# Side-chain swaps in a minibinder against a winged helix-turn-helix regulator

The target, a winged helix-turn-helix transcriptional regulator from an Ignavibacteria bacterium, has the sequence: MLKKQADIFKSLSDPNRIRILKMLQMKSMCVCEITEILGLAASTVSQHLTVLKKAGFIVDSKNGKWIDYSLNMNSGVPEIASLMTALHYMLEGDAQIKKDKLKLAKVNRLEIVKKSDR

The starting design, a 91-residue minibinder, is: SLEEGLDALVRVLAKILPKMEDGKLAVLIAIGLVHLAEGIPTAAETVEIILEILEKVKKRHPQYAKLVDKYIARAKKALEEAKRREREEAQ

Predicted starting complex, target first:
């Protein structure tokens, strides 16, 4: 039987889940915005979000017709507080994290929807 | 590895927690480190850093000393377990 602490920690063992969390530290995002920046299939991004949500790092909320994901800032779970606080200060010099932040400044969910010919 | 990842996390927080003015948050984070060390095989050296963090957080936030002492005791137990594992691995 795996301990809850190990499951929480293992949820961060994927580079793309780290990228998601670093972006969500800056603002809430919908799946399409996350997908645009990561360059992965939408189903893959949704799987990552499910893992992070089950681990307690993120929550979703409805915003009109959008589902927005954000950090779980009020979890009160000590392990989450430790990991999120450390992550806030880690990887600030990482080339991929810097690229993600530059793309985040430009991302627009309305333009993404227009491009997908909806 | 999980052990290497936890060590990196602990070393980052060792620079931050001793200086944290929000005592409730500092203690919550420090408790999280003890929980992680109890749930993940952790190097003795890493647990020693957690103990140093706990002592510094207690000193800065003495209103939480009783609570922090409980976690210092738990971390000392985790340290002895880590040392035992390392002796067994060396055999």
């Amino acid at each position: 039987m795996l301990k809850k602490q190990a499951d929480i920690f293992k949820s961060l063992s994927d580079p793309n889940r780290i990228r998601i969390l670093k972006m969500l530290q800056m603002k809430s995002m919908c799946v399409c915005e996350i997908t645009e920046i990561l360059g992965l299939a939408a189903s893959t991004v949704s799987q990552h979000l499910t893992v992070l949500k089950k681990a307690g790092f993120i929550v979703d909320s409805k915003n009109g017709k959008w589902i927005d994901y954000s950090l779980n800032m009020n979890s009160g779970v000590p392990e989450i507080a430790s990991l999120m606080t450390a992550l806030h200060y880690m990887l600030e010099g990482d080339a991929q994290i810097k690229k993600d932040k530059l793309k985040l400044a430009k991302v627009n969910r309305l333009e993404i929807v227009k491009k997908s010919d909806r | 590895s999980l052990e290497e990842g936890l060590d990196a996390l602990v070393r980052v927080l060792a620079k931050i927690l001793p200086k944290m003015e929000d005592g409730k948050l500092a203690v919550l984070i420090a408790i999280g480190l003890v929980h992680l060390a109890e749930g993940i095989p952790t190097a003795a050296e890493t647990v020693e850093i957690i103990l140093e963090i706990l002592e510094k957080v207690k000193k800065r936030h003495p209103q939480y000393a009783k609570l922090v002492d409980k976690y210092i005791a738990r971390a000392k137990k985790a340290l002895e377990e880590a040392k035992r594992r390392e002796r067994e691995e060396a055999q």

The binder's first two helices lie against two stretches of the target: the amino-terminal helix around Phe9, and the mostly helical segment from Pro78 to Met90. Every structure and binding outcome here comes from computation rather than experiment.

## 1. I29S

Binder Ile29, in helix 2, rests against target Ala81, Ser82 and Thr85, with a backbone hydrogen bond to Ser82. Our model suggests that I29S enhances recognition of the target, and the swap is kept. Serine retains that bond and adds others to Thr85 and the Ala81 backbone. Its polarity or its smaller size may suit this spot.

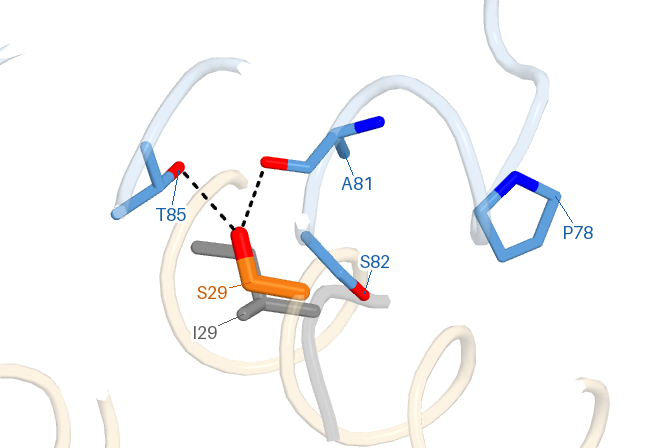
I29S beside target Ala81, Ser82 and Thr85, with the old side chain gray, the new one orange and target residues blue. Throughout, dashed lines are the polar contacts of just the one model drawn; the discussion ignores those that don't recur across predictions.

## 2. L36R

Binder Leu36, also in helix 2, touches target Gln5, Phe9 and Glu79. L36R may render the binder far less potent than the best design so far. No reliable complex emerges. Although Glu79 is nearby, a charged group probably fits poorly against the Phe9 ring.

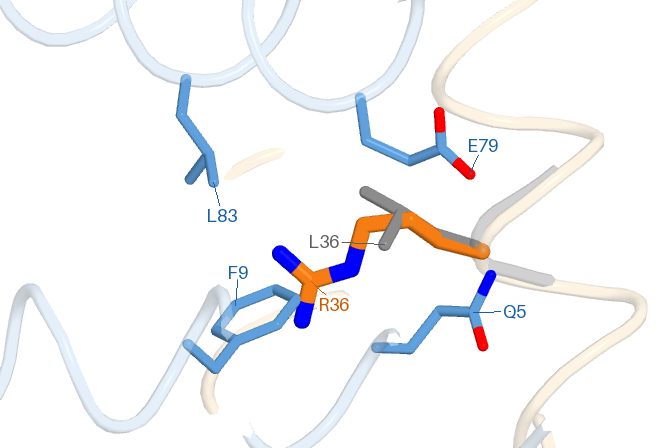
L36R, overlaid on the earlier pose, with target Gln5, Phe9 and Glu79.

## 3. L13H/I16M/L28A/L36K

Binder Leu13 contacts target Ser82, Thr85 and Ala86; Ile16 meets Tyr89; Leu28 meets Gly76, Pro78 and Ala81; and Leu36 lies against Phe9. The combined change is predicted to hurt binding severely, leaving the binder's placement uncertain. Lysine may repeat arginine's difficulty at position 36, but any of the swaps could contribute.

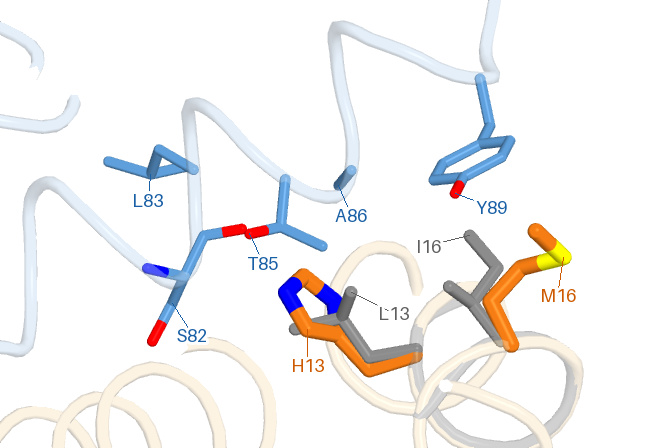
L13H/I16M, overlaid on the earlier pose, with target Ser82, Thr85, Ala86 and Tyr89.

## 4. L36F

Binder Leu36, beside target Gln5, Phe9 and Glu79, becomes phenylalanine. With L36F, the binder is expected to bind more readily, and the swap joins Ser29 in the best design so far. The ring keeps those partners and also reaches target Ile8 and Leu83, apparently filling more of the hydrophobic space between the two helices.

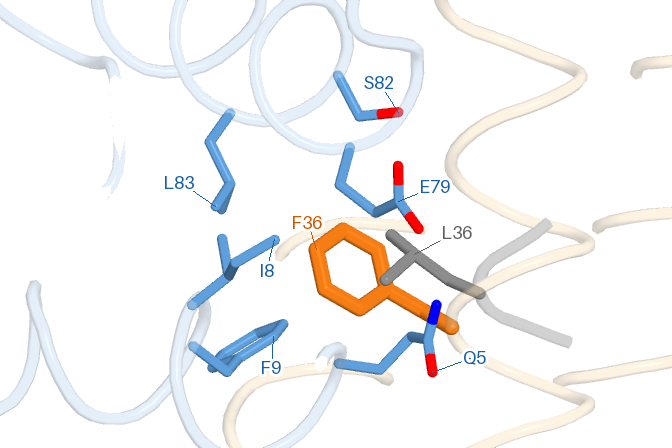
L36F among target Gln5, Ile8, Phe9, Glu79 and Leu83.

## 5. V12F

Binder Val12, in helix 1, touches target Ala86 and Met90. The predicted outcome of V12F is no real change in binding, so valine stays. The ring gains target Tyr89 while binder Leu9 loses target Ser82, and the two effects may cancel.

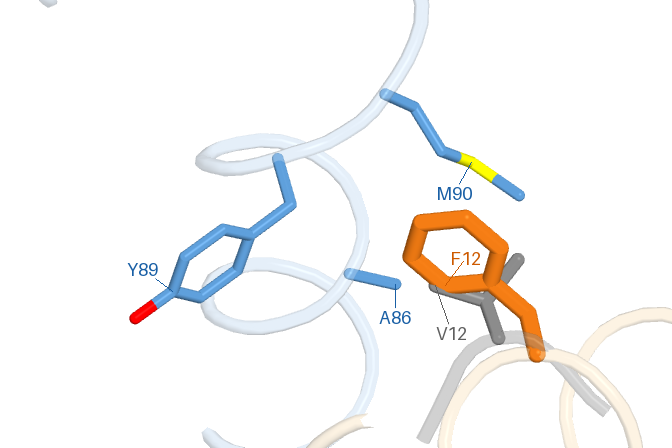
V12F with target Ala86, Tyr89 and Met90.

## 6. L2R/I16L/L28A/I40V

Binder Leu2 lies against target Ala6, Phe9 and Lys10, Ile16 against Tyr89, Leu28 against Gly76, Pro78 and Ala81, and the loop residue Ile40 against Gln5 and Phe9. For this candidate, the model expects binding to fall sharply and finds no dependable pose. Arginine near target Lys10 and shorter side chains at 28 and 40 are plausible, inseparable causes.

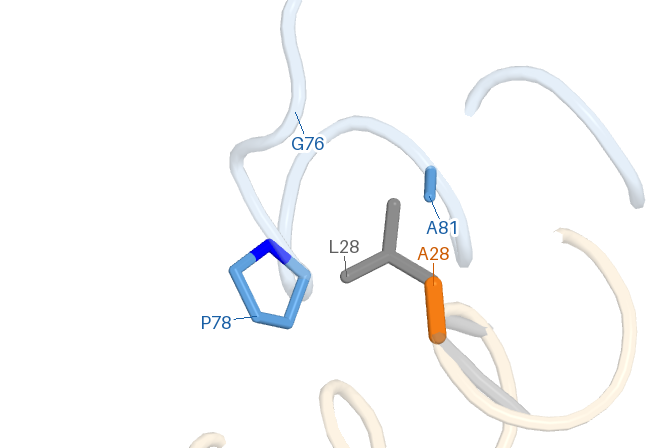
L28A, overlaid on the earlier pose, with target Gly76, Pro78 and Ala81.

## 7. I16F

Binder Ile16, in helix 1, contacts only target Tyr89. Our model suggests that I16F leaves recognition essentially unaffected, and it is not adopted. Phenylalanine meets the same tyrosine and nothing more, so its extra surface seems to go unused.

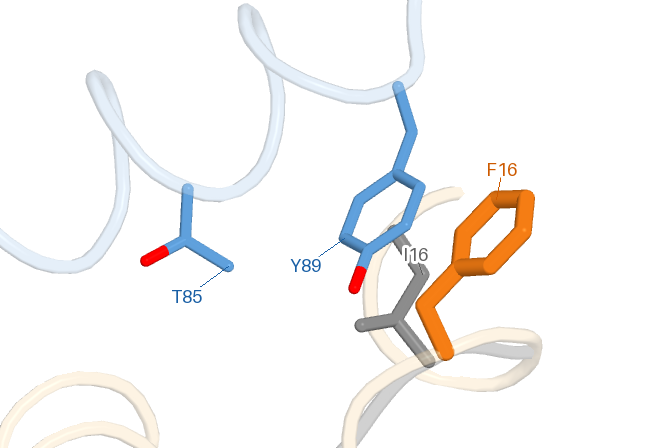
I16F beside target Thr85 and Tyr89.

## 8. F36I

Binder Phe36 touches target Gln5, Ile8, Phe9, Glu79 and Leu83. F36I may render the binder much less potent. Isoleucine keeps only Glu79, and binder Leu6 and Ile40 both lose target Phe9. Since leucine is tolerated here, shape evidently matters: a side chain branching close to the backbone may lack the necessary reach.

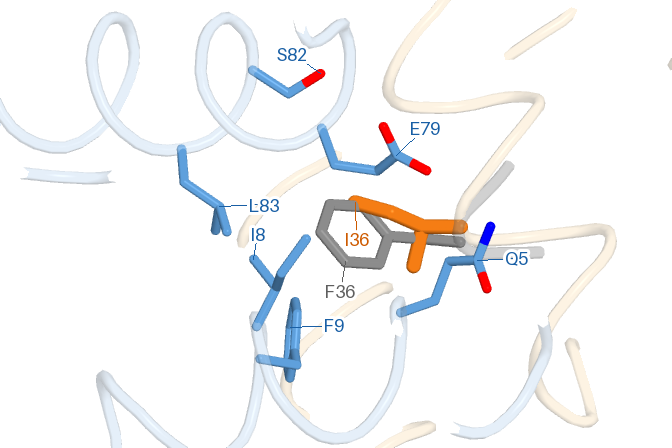
F36I among target Gln5, Ile8, Phe9, Glu79 and Leu83.

## 9. S29A

Binder Ser29 hydrogen-bonds to target Ala81, Ser82 and Thr85. The S29A change is computed to be roughly neutral for binding, and serine stays. Alanine rests on Ala81 and keeps only the backbone bond to Ser82. Small size, more than the hydroxyl, therefore seems to explain serine's advantage over isoleucine.

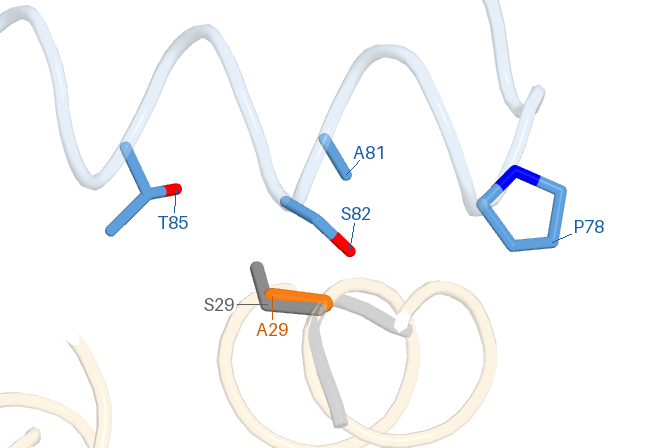
S29A with target Ala81, Ser82 and Thr85.

## 10. L2E/S29V/G32V/I40L

Binder Leu2 and Ile40 flank target Phe9, Ser29 bonds to Ser82 and its neighbors, and Gly32 grazes Pro78, Glu79 and Ser82. With these swaps, the binder is expected to bind far less readily, and its position is unresolved. Valines at 29 and 32 may crowd the closely approaching helices, though neither is isolated.

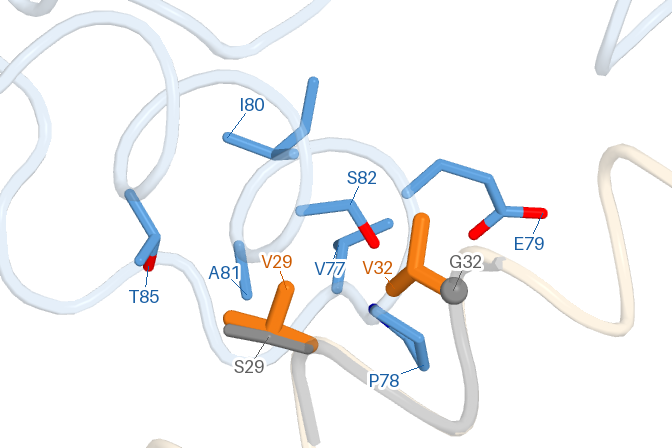
S29V/G32V, overlaid on the earlier pose, with target Pro78, Glu79, Ala81 and Ser82.

## 11. I16E/L25F/S29Q/F36V

Binder Ile16 meets target Tyr89, Leu25 skims Ala81 and Thr85, Ser29 bonds beside them, and Phe36 spans Phe9 and Leu83. The predicted outcome is a large loss of binding, without a trustworthy complex. Valine at 36 branches like isoleucine and is one suspect; glutamine's bulk at 29 is another.

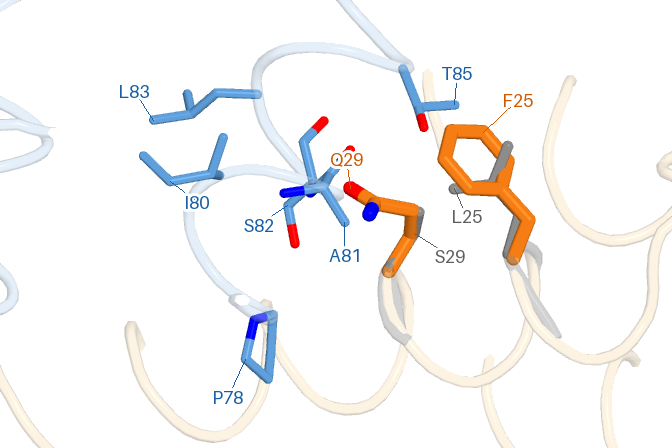
L25F/S29Q, overlaid on the earlier pose, with target Ala81, Ser82 and Thr85.

## 12. V12Y/L13F/L28F/G32N

Binder Val12 and Leu13 share target Ala86, while Leu28 touches Pro78 and Gly32 lies just off it. For this candidate, the model expects binding to fall steeply and cannot place the binder with confidence. Every swap adds volume, so together they may hold the helices apart.

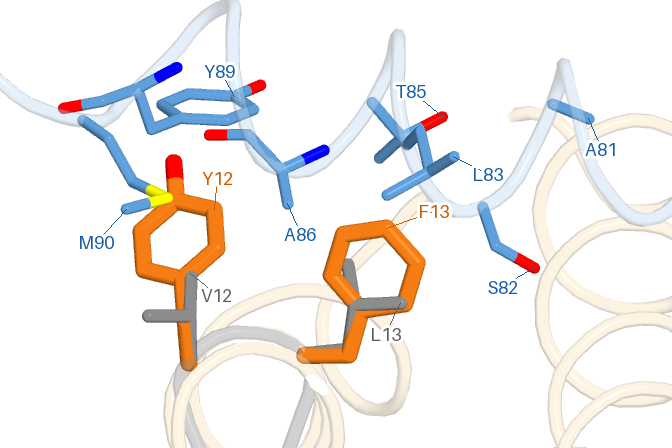
V12Y/L13F, overlaid on the earlier pose, with target Thr85, Ala86, Tyr89 and Met90.

## 13. L2F

Binder Leu2, near the start of helix 1, contacts target Ala6, Phe9 and Lys10. Our model suggests that L2F makes little difference to recognition, so leucine remains. The ring has the same partners, implying that either hydrophobic side chain covers this edge adequately.

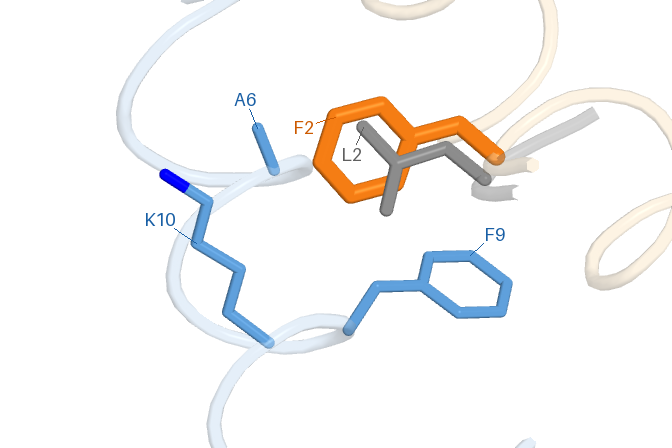
L2F with target Ala6, Phe9 and Lys10.

## 14. G5M/V12F/L25Q/L28K

Binder Gly5 scarcely reaches target Phe9, and Leu25 only brushes Ala81 and Thr85. Val12 contacts Ala86 and Met90, and Leu28 contacts Gly76, Pro78 and Ala81. G5M/V12F/L25Q/L28K may render the binder more potent, and all four swaps enter the best design so far.

Binder Met5 now lies against target Phe9, Phe12 adds Tyr89, Gln25 hydrogen-bonds to Thr85, and Lys28 keeps only Ala81. Binder Met20 also reaches Thr85, while His35 trades its hydrogen bond to Glu79 for a backbone bond to Gln5. Binder Leu6 and Leu9 lose Phe9 and Ser82, respectively. The new packing and bonding plausibly outweigh the losses, but no single swap can be credited, and V12F alone is predicted to be neutral.

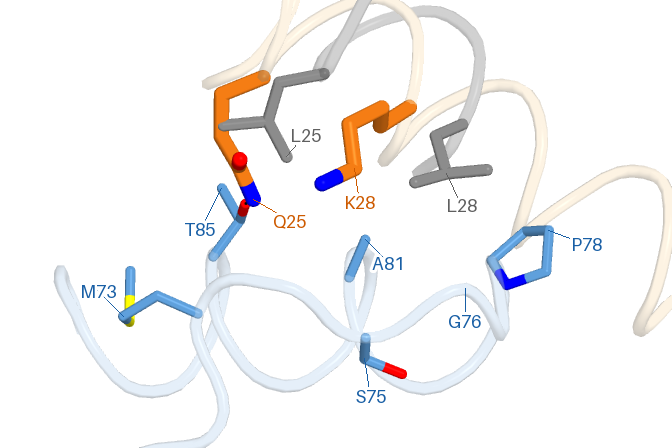
L25Q/L28K with target Gly76, Pro78, Ala81 and Thr85.

## 15. Q25L/S29A/F36I/G39E

Binder Gln25 and Ser29 both bond to target Thr85, Phe36 contacts Gln5, Phe9, Glu79 and Leu83, and Gly39 sits lightly by Met1, Leu2 and Gln5. The change is predicted to hurt binding greatly. Both bonds to Thr85 vanish and Ile36 retains only Phe9 and Glu79, although Glu39 now rests on Met1 and Gln5. Given its effect alone, F36I is the likeliest contributor.

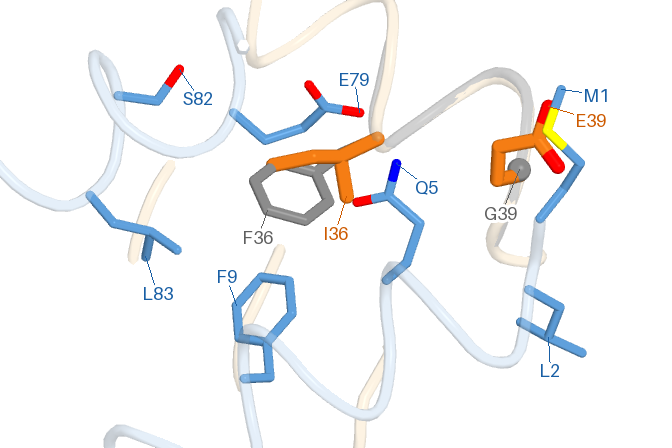
F36I/G39E with target Met1, Gln5, Phe9, Glu79 and Leu83.

## 16. L6M/Q25T/S29Y/I40Y

Binder Ile40 touches target Phe9, which Leu6 only grazes, while Gln25 and Ser29 bond to Thr85. With these swaps, the binder is expected to bind much less readily, and no convincing pose forms. Tyrosine is probably too large for position 29, though the other swaps may share the blame.

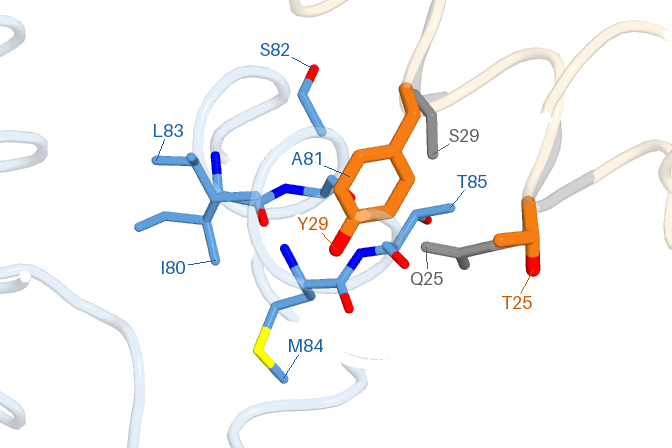
Q25T/S29Y, overlaid on the earlier pose, with target Ala81, Ser82 and Thr85.

## 17. S29K

Binder Ser29, bonded to target Ala81, Ser82 and Thr85, becomes lysine. The predicted outcome of S29K is a large loss of binding. Lysine touches all three residues and still bonds to Ser82 and Thr85. However, binder Met20 and Gln25 lose Thr85, and Leu33 loses its backbone bond to Ser82. The long, charged side chain seems to unsettle its neighbors, despite new contacts by binder Leu6 and Lys28.

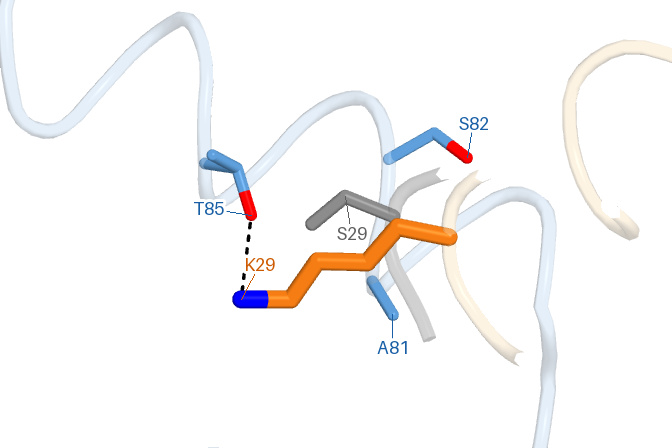
S29K with target Ala81, Ser82 and Thr85.

## What the target wants from a binder

The best design overall is candidate 14, carrying G5M/V12F/L25Q/L28K/I29S/L36F: SLEEMLDALVRFLAKILPKMEDGKQAVKSAIGLVHFAEGIPTAAETVEIILEILEKVKKRHPQYAKLVDKYIARAKKALEEAKRREREEAQ

Its modelled interface is confident, and it is predicted to bind far better than the starting design.

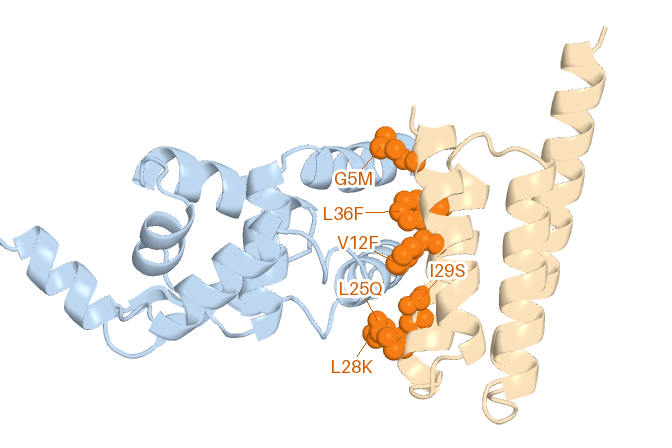
The final complex, with the target pale blue, the binder pale orange and side chains that differ from the start as orange spheres.

The predictions favor, above all, a small residue at binder position 29 and an aromatic ring at 36. Serine or alanine at 29 suits the close approach to target Ala81, Ser82 and Thr85, beside the backbone bond from binder Leu33 to Ser82. Phenylalanine at 36 bridges target Phe9 and Leu83.

Around these, the models favor hydrophobic cover: binder positions 2, 5, 9 and 40 on target Phe9, and 12, 13 and 16 along the stretch from Ser82 to Met90, with Ile31 and His35 at Pro78. Phenylalanine alone at 2, 12 or 16 brings no predicted gain. Met5, Gln25 and Lys28 are supported only as part of a group.

The predictions argue against long or bulky side chains at 29, and against arginine or isoleucine at 36, with lysine and valine there also suspect. Enlarging binder Gly32 may be risky too, although it is tested only in combination.